Engineer: The target is a response regulator receiver protein from Cyanophyceae.

Target sequence: MEFFLGGTKQTTDQRPLVLAVDDNEDNLDLLTYILEVLDCAVITAVNGEDTLALAITYQPDIILLDILLPDLHGIEVIHRLKQNALTSLIPIIAVTALARTQDRDQAILAGCNEYVTKPFNIQNLENLIRYYFVKSKKFFKDRSVTSYEVLVNQPIQQ

Starting minibinder: QYRLYRIRLSLPNPTPEDDAVAHRILAELKPQLEAAPSDEEFARILRATMEAAARIFAEMRRARQ

Modelled complex:
């Protein structure tokens, strides 16, 4: 789902939607800035339960997930996303302060596509996001994935 | 002024039954969302519908196993 207020971006060929997940407001502000530079629409979550709900509800193209969340282990969030048919194909890039190889290996085993440790190089994260946006489109073609869509217009009350 | 929303549902390896259910879900959802009186009600309807869809497809796929 994508949201536009005014301007010229009201076509069916819309910006990628990214769900950015971190419990720290400053980290989310940085991620939001990076994603806006990449011309992505952004929704945010600060905990694991909201991540699961928003992923199902809004069907993002990519999830940027901090493993360190206040309510659920990030590994459990990855597992739940991958077990649900509506969210199982969404690429997950972990962006986290957990730097141990064991943590990375567990996240990859759970289904995470990339593991990025903080602090990260912004250009490198941008390149990963671009790569997975392209790869996500190719993955749909190769896996017999069908996207079903409707366009909804809602009047804005002023 | 209008808000334009693209509501998407994606399924791996859909059967004809999956296709029919997905189309019905979105066709019924569209007028409900367009009639929603507020952003809060819009979000509530969307969330409830998509969570129900996830359960429906999980059950349909389990029945085929």
């Amino acid at each position: 789902m994508e949201f536009f207020l005014g301007g010229t971006k009201q076509t069916t060929d819309q910006r990628p939607l990214v769900l950015a997940v971190d419990d720290n407001e400053d980290n989310l502000d940085l991620l939001t800035y990076i994603l806006e530079v990449l011309d992505c629409a952004v929704i945010t979550a600060v905990n694991g339960e909201d991540t699961l709900a928003l992923a199902i509800t809004y069907q993002p193209d990519i999830i940027l997930l901090d493993i360190l969340l206040p309510d659920l282990h990030g590994i459990e969030v990855i597992h739940r996303l991958k077990q649900n048919a509506l969210t199982s194909l969404i690429p997950i890039i972990a962006v986290t302060a957990l730097a141990r190889t064991q943590d990375r290996d567990q996240a990859i085993l759970a289904g995470c596509n990339e593991y990025v440790t903080k602090p990260f190089n912004i250009q490198n994260l941008e390149n990963l996001i671009r790569y997975y946006f392209v790869k996500s489109k190719k993955f749909f073609k190769d896996r017999s994935v069908t996207s079903y869509e409707v366009l909804v217009n809602q009047p804005i009350q002023q | 002024q209008y808000r334009l929303y693209r509501i998407r549902l994606s399924l791996p390896n859909p059967t004809p039954e999956d296709d029919a259910v997905a189309h019905r879900i979105l066709a019924e959802l569209k007028p409900q969302l367009e009639a929603a009186p507020s952003d809060e009600e819009f979000a509530r309807i969307l969330r409830a519908t998509m969570e129900a869809a996830a359960r429906i497809f999980a059950e349909m796929r389990r029945a085929r196993q």

Analyst: Every structure and outcome here is a computed prediction, not a measurement.

Engineer: Would changing the binder's Y to F at position 5 and P to E at position 12 help or hurt?

Analyst: They are predicted to help, and this variant becomes the incumbent. On the binder's strand, E12 trades proline's contact with target L89 for a salt bridge to target R143. F5 keeps its backbone hydrogen bond to target V152 but leaves target F3 and Q154. The charge pair may contribute, though neither replacement is isolated.

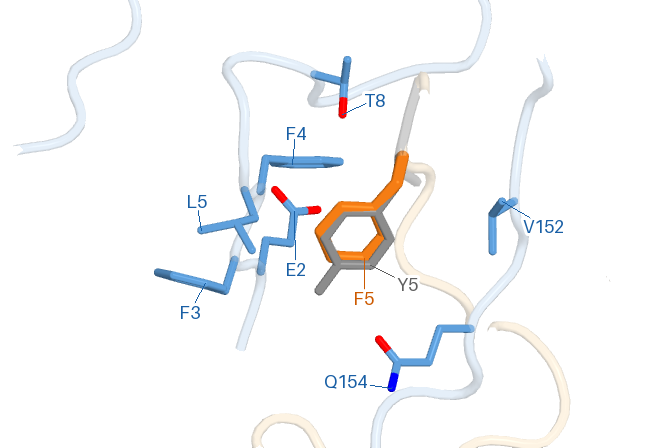
Y to F at position 5, old side chain gray and new orange, with target residues including F3, V152 and Q154 in blue. Dashes in these pictures mark polar contacts in a single prediction; only those that persist from model to model count as bonds in the text.

Engineer: Any binding benefit from A to D at position 43 and L to H at position 46?

Analyst: None, the pair is a large predicted liability. In the second helix, H46 keeps leucine's contacts with target T57 and Y58 and adds a hydrogen bond. D43, like alanine, only grazes that tyrosine. Binder L9 and F57 lose some packing, but the local contacts don't explain such a drop.

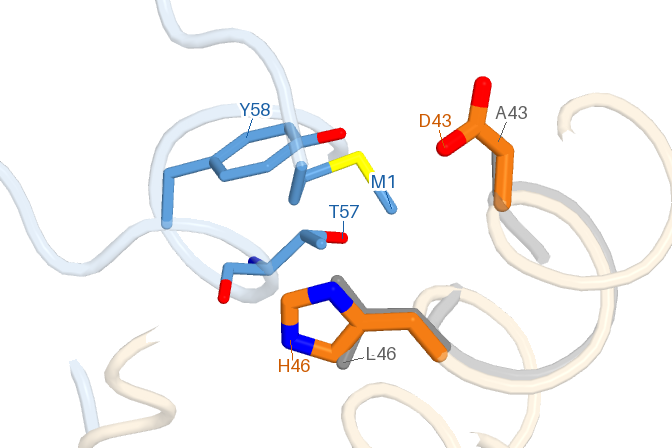
A to D at position 43 and L to H at position 46, with target T57 and Y58.

Engineer: I'm curious whether R to L at position 8, E to D at position 34 and A to V at position 36 leave the target bound more firmly.

Analyst: No, far less firmly in the prediction, with no reliable placement. The incumbent's R8 pairs with target D61, and its E34 hydrogen-bonds to the backbone of target N153. Removing that charge or shortening that reach could matter.

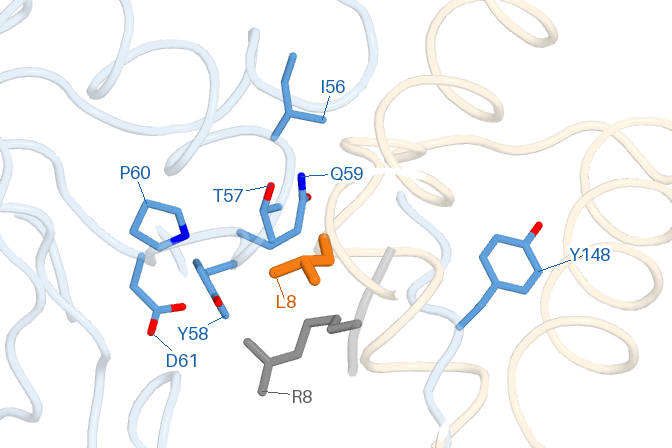
R to L at position 8, overlaid on the incumbent's pose, with target Q59, D61 and Y148.

Engineer: True or false: Q to S at position 1 and D to E at position 19 strengthen binding.

Analyst: False; predicted binding gets much weaker. At the binder's tip, S1 preserves the contacts with target I156. In the first helix, E19 still touches target Y148 but loses aspartate's hydrogen bond to it, suggesting the longer side chain fits poorly.

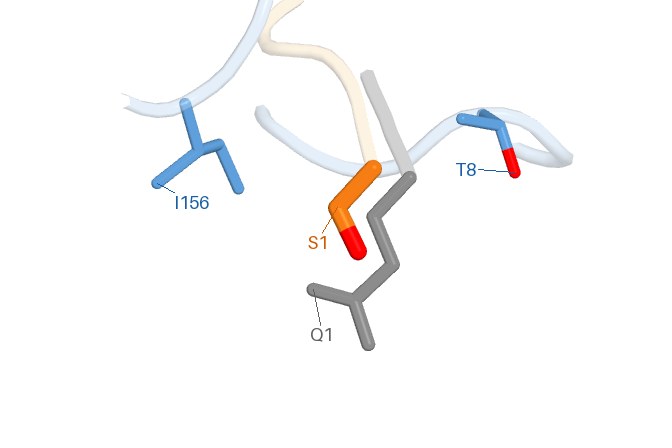
Q to S at position 1, with target T8 and I156.

Engineer: Can you tell me whether Y to W at position 2, L to I at position 33 and A to F at position 53 damage the interface?

Analyst: Yes, binding is expected to suffer badly. Binder W2 and I33 keep their predecessors' partners, while F53 scarcely reaches the target. Elsewhere, binder L9 and M50 lose packing, and binder R8 approaches the similarly charged target K9. The added bulk may disturb the fit indirectly.

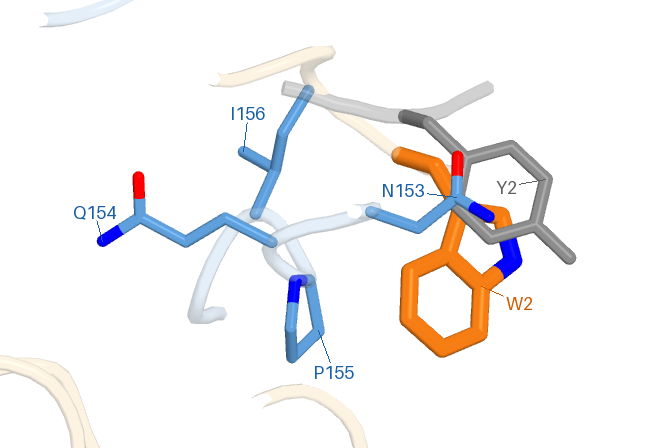
Y to W at position 2, with target N153, Q154 and P155.

Engineer: Would R to W at position 3, E to H at position 34 and R to L at position 61 help or hurt?

Analyst: Hurt severely, by the prediction, which finds no dependable arrangement. The incumbent's R3 and E34 hydrogen-bond to target Q154 and N153, respectively, while its R61 is peripheral. Rings may be poor substitutes for those flexible polar side chains.

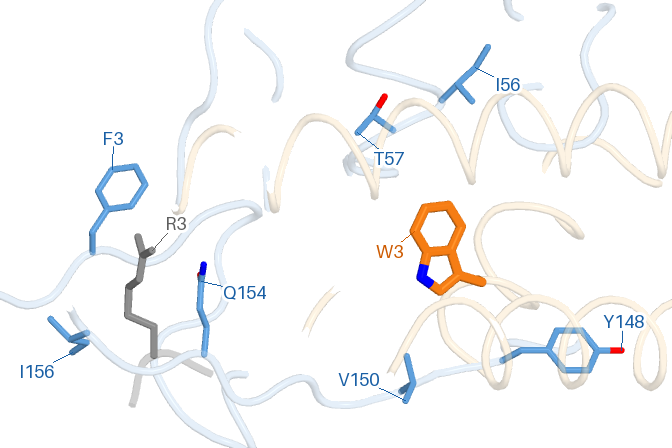
R to W at position 3, overlaid on the incumbent's pose, with target F3, Q154 and I156.

Engineer: Any benefit from L to Q at position 4 and L to I at position 9?

Analyst: Yes, a predicted benefit, and both strand replacements carry forward. Where leucine only packed, Q4's amide hydrogen-bonds to target T12 and N153. I9 leaves target L86 but stays against target Y148, and its branched shape generally suits strands. Either could help, and the gain comes despite losing binder E12's salt bridge.

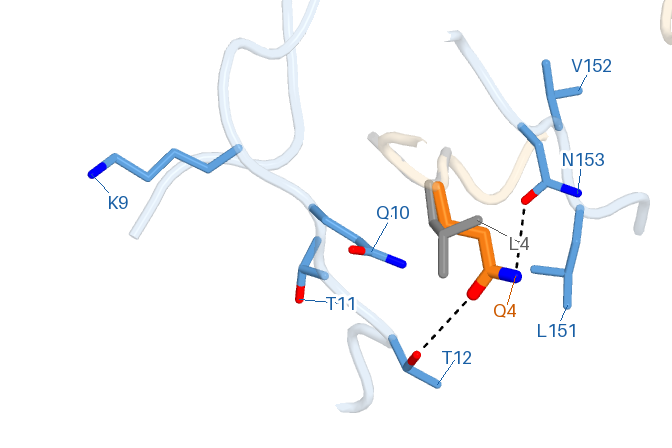
L to Q at position 4, with target T12, L151 and N153.

Engineer: Is the target held more firmly with K to R at position 30, D to E at position 39 and A to K at position 54?

Analyst: No, far less firmly as modelled, and the binder shifts. R30 retains lysine's contacts, but E39 loses a hydrogen bond to target Q154. In the second helix, alanine rested against target L86, whereas K54 meets target M1. A long, charged side chain may not fit alanine's spot.

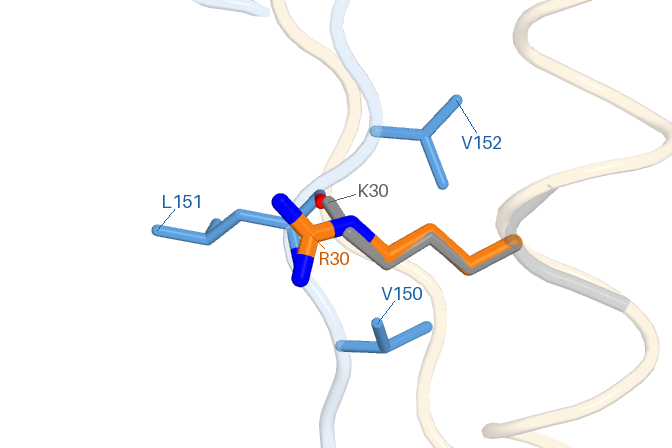
K to R at position 30, with the incumbent overlaid on the variant's pose beside target V150, L151 and V152.

Engineer: True or false: I to V at position 7 and I to S at position 9 strengthen binding.

Analyst: False; computed binding weakens sharply. Both keep their backbone bonds, to target V150 and Y148, and now touch target F3, but S9 no longer lies against the tyrosine. Backbone pairing seems insufficient without enough hydrophobic bulk beside it.

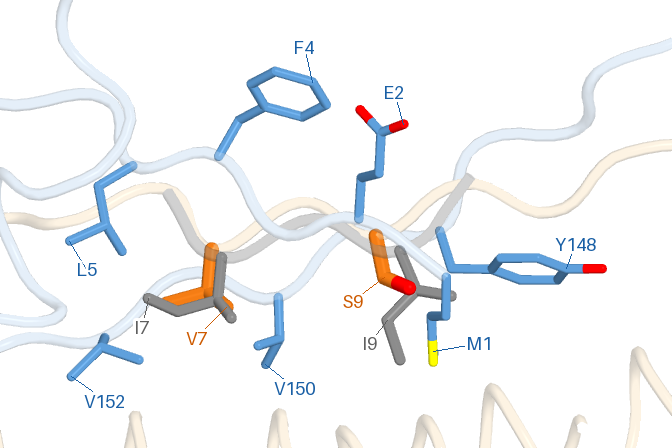
I to V at position 7 and I to S at position 9, with the incumbent overlaid on the variant's pose beside target Y148 and V150.

Engineer: Do Y to H at position 2, I to E at position 7 and K to M at position 30 damage the interface?

Analyst: Yes, predicted binding suffers greatly, and the binder's placement is uncertain. E7 puts a charge where isoleucine met target V150, and M30 cannot supply lysine's hydrogen bond to the backbone of target L151. H2 also shrinks the ring that met target P155. Any could contribute.

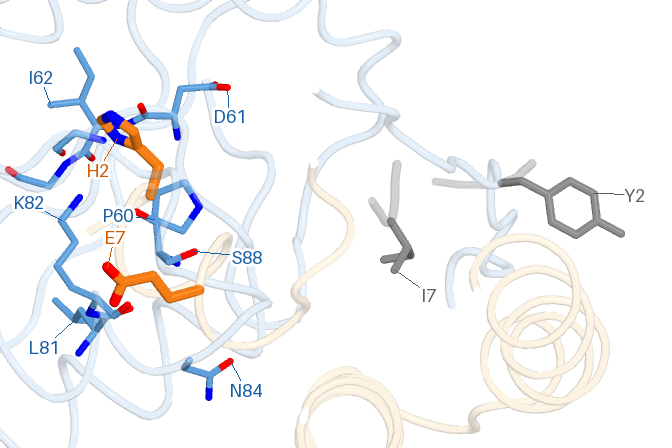
Y to H at position 2 and I to E at position 7, overlaid on the incumbent's pose, with target D61, L81 and N84.

Engineer: Would N to G at position 13 and A to R at position 54 help or hurt?

Analyst: They are predicted to hurt a great deal. In the loop, G13 keeps the backbone bond to target S144. R54 leaves target L86 for M1, and the binder shifts, breaking its R8 salt bridge to target D61. The K54 variant does the same, supporting a need for something small there.

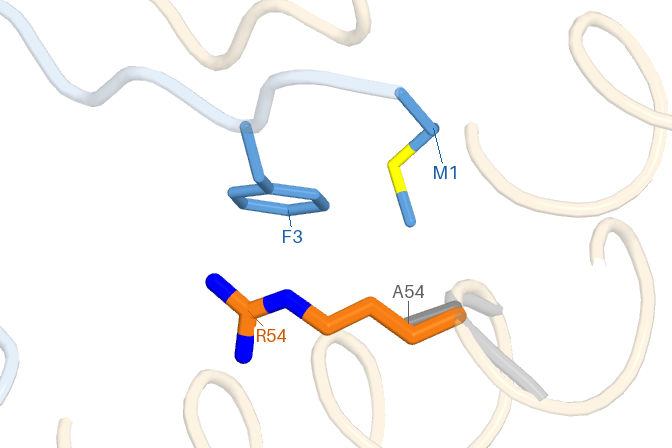
A to R at position 54, with the incumbent overlaid on the variant's pose beside target M1 and F3.

Engineer: Any benefit from R to N at position 6 and K to E at position 30?

Analyst: None, they are a predicted liability. N6 hydrogen-bonds to target E149 in place of arginine's salt bridge. E30 loses the bond to the backbone of target L151 and contact with target V152. Both sites plausibly prefer long, positive hydrogen-bond donors.

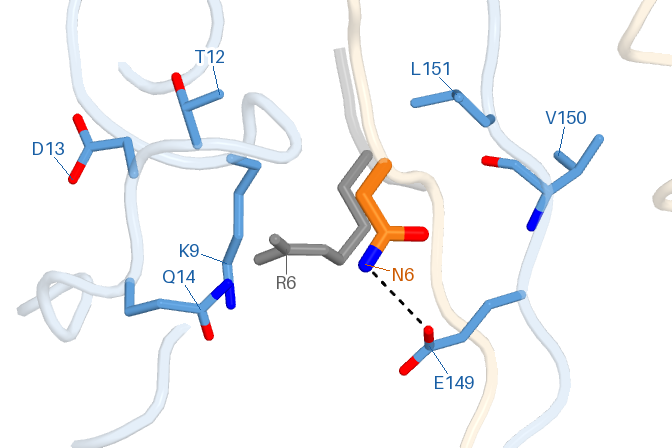
R to N at position 6, with target E149 and L151.

Engineer: I'm curious whether Q to S at position 1, A to M at position 22 and L to H at position 46 give a firmer hold than the incumbent's.

Analyst: Yes, firmer in the prediction, and all three carry forward. S1 keeps the backbone bond to target I156, and M22 offers target Y148 more nonpolar surface than alanine. H46 retains leucine's packing and adds hydrogen bonds to target T8 and the T57 backbone. Binder Q4 gains bonds to target T11, though binder R8 leaves target D61. Credit can't be divided, but the earlier losses with S1 and H46 may owe more to their companions, E19 and D43.

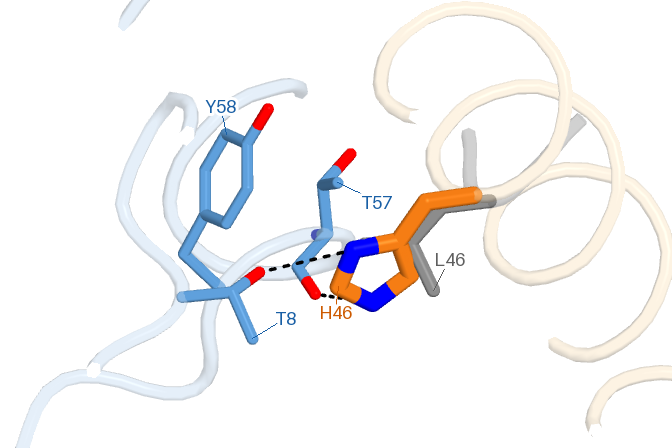
L to H at position 46, with target T8, T57 and Y58.

Engineer: True or false: D to L at position 39 and F to Y at position 42 strengthen binding.

Analyst: False; modelled binding gets weaker. In the second helix, L39 adds contact with target F3, and Y42 keeps phenylalanine's partners, target L5 and V152. Binder R3 and Q4 lose some hydrogen bonding, which may outweigh the extra packing.

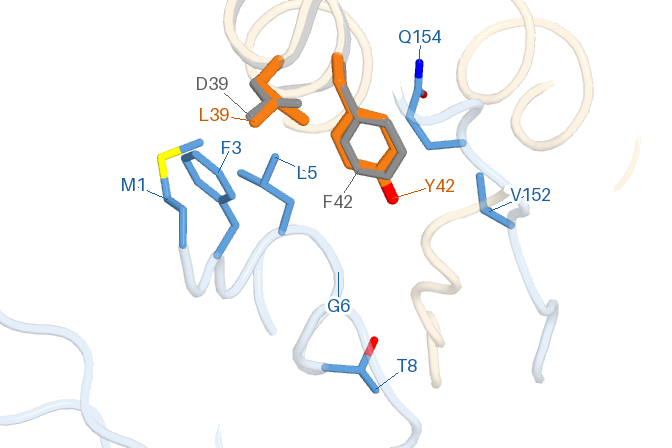
D to L at position 39 and F to Y at position 42, with target F3, L5 and V152.

Engineer: Can you tell me whether E to Q at position 12, F to Y at position 42 and E to R at position 51 damage the interface?

Analyst: No, predicted binding is about the same, so the incumbent stays. Q12 remains against target L89 and adds a hydrogen bond to target S144, Y42 packs as before, and R51 stays at the margin. Tyrosine seems tolerable, pointing tentatively to binder L39 in the previous loss.

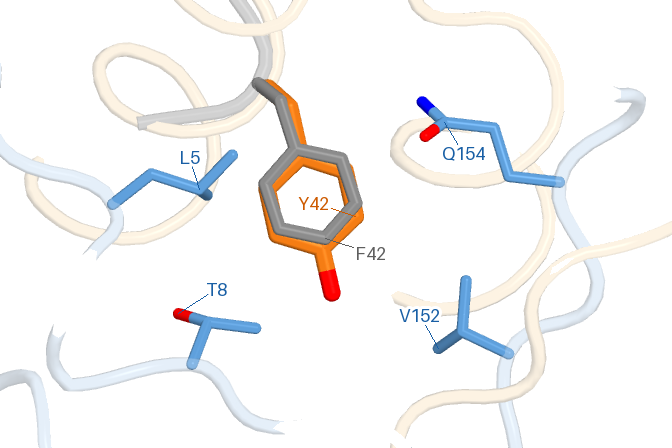
F to Y at position 42, with target L5 and V152.

Engineer: Would Y to Q at position 2 and R to F at position 6 help or hurt?

Analyst: They are expected to hurt. Q2 gives up the ring's contacts with target N153 and P155. F6 preserves arginine's packing but cannot form its salt bridge to target E149. Both variants replacing binder R6 fare worse, suggesting its charge matters, though neither isolates it.

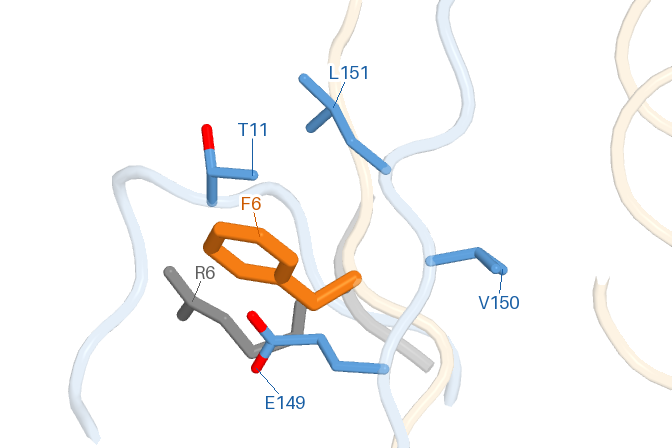
R to F at position 6, with target T11, E149 and L151.

Engineer: Any benefit from R to E at position 3 and R to F at position 8?

Analyst: None, they are a large predicted liability. E3 keeps its backbone pairing with target Q154 but loses arginine's additional hydrogen bond there and its contact with target Q10. F8 still touches target S147 but forfeits the salt bridge to target E149. Those lost polar interactions probably contribute.

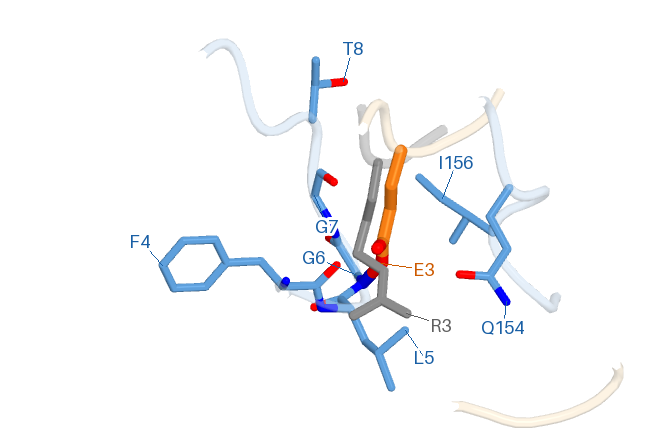
R to E at position 3, with target Q154 and I156.

Engineer: Which design is best overall?

Analyst: The incumbent carrying S1, Q4, F5, I9, E12, M22 and H46. It is predicted to bind far better than the start, with a confidently modelled interface.

Final sequence: SYRQFRIRISLENPTPEDDAVMHRILAELKPQLEAAPSDEEFARIHRATMEAAARIFAEMRRARQ

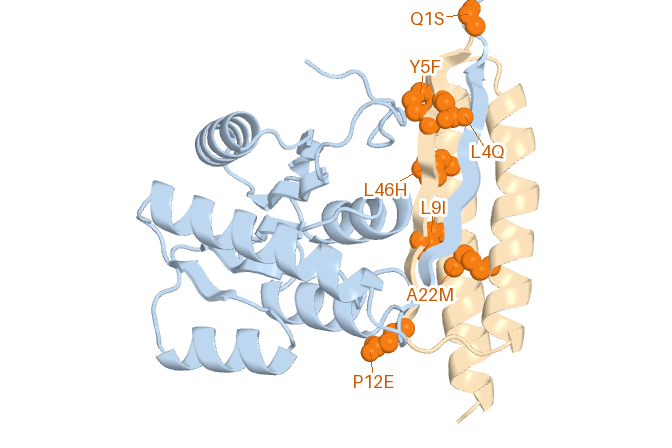
The final complex, target pale blue and binder pale orange, with side chains that differ from the start as orange spheres.

Engineer: What does this target want from a binder?

Analyst: The predictions favor a strand whose backbone pairs along target S144 to I156. Side-chain preferences are inferences, since every variant combines replacements. On the binder's strand, they favor tyrosine at 2, hydrogen-bonding arginine and glutamine at 3 and 4, arginines at 6 and 8 for target E149, and hydrophobic isoleucines at 7 and 9.

In the binder's helices, they favor D19 and M22 against target Y148, K30 and E34 bonding to the target's backbone, an aromatic ring at 42 against target L5 and V152, and H46 beside target T8, T57 and Y58. Position 12 appears more forgiving. The predictions argue against removing the strand's arginines, putting small or polar residues at 7 and 9, lengthening binder D19, or placing a long, positive side chain at 54.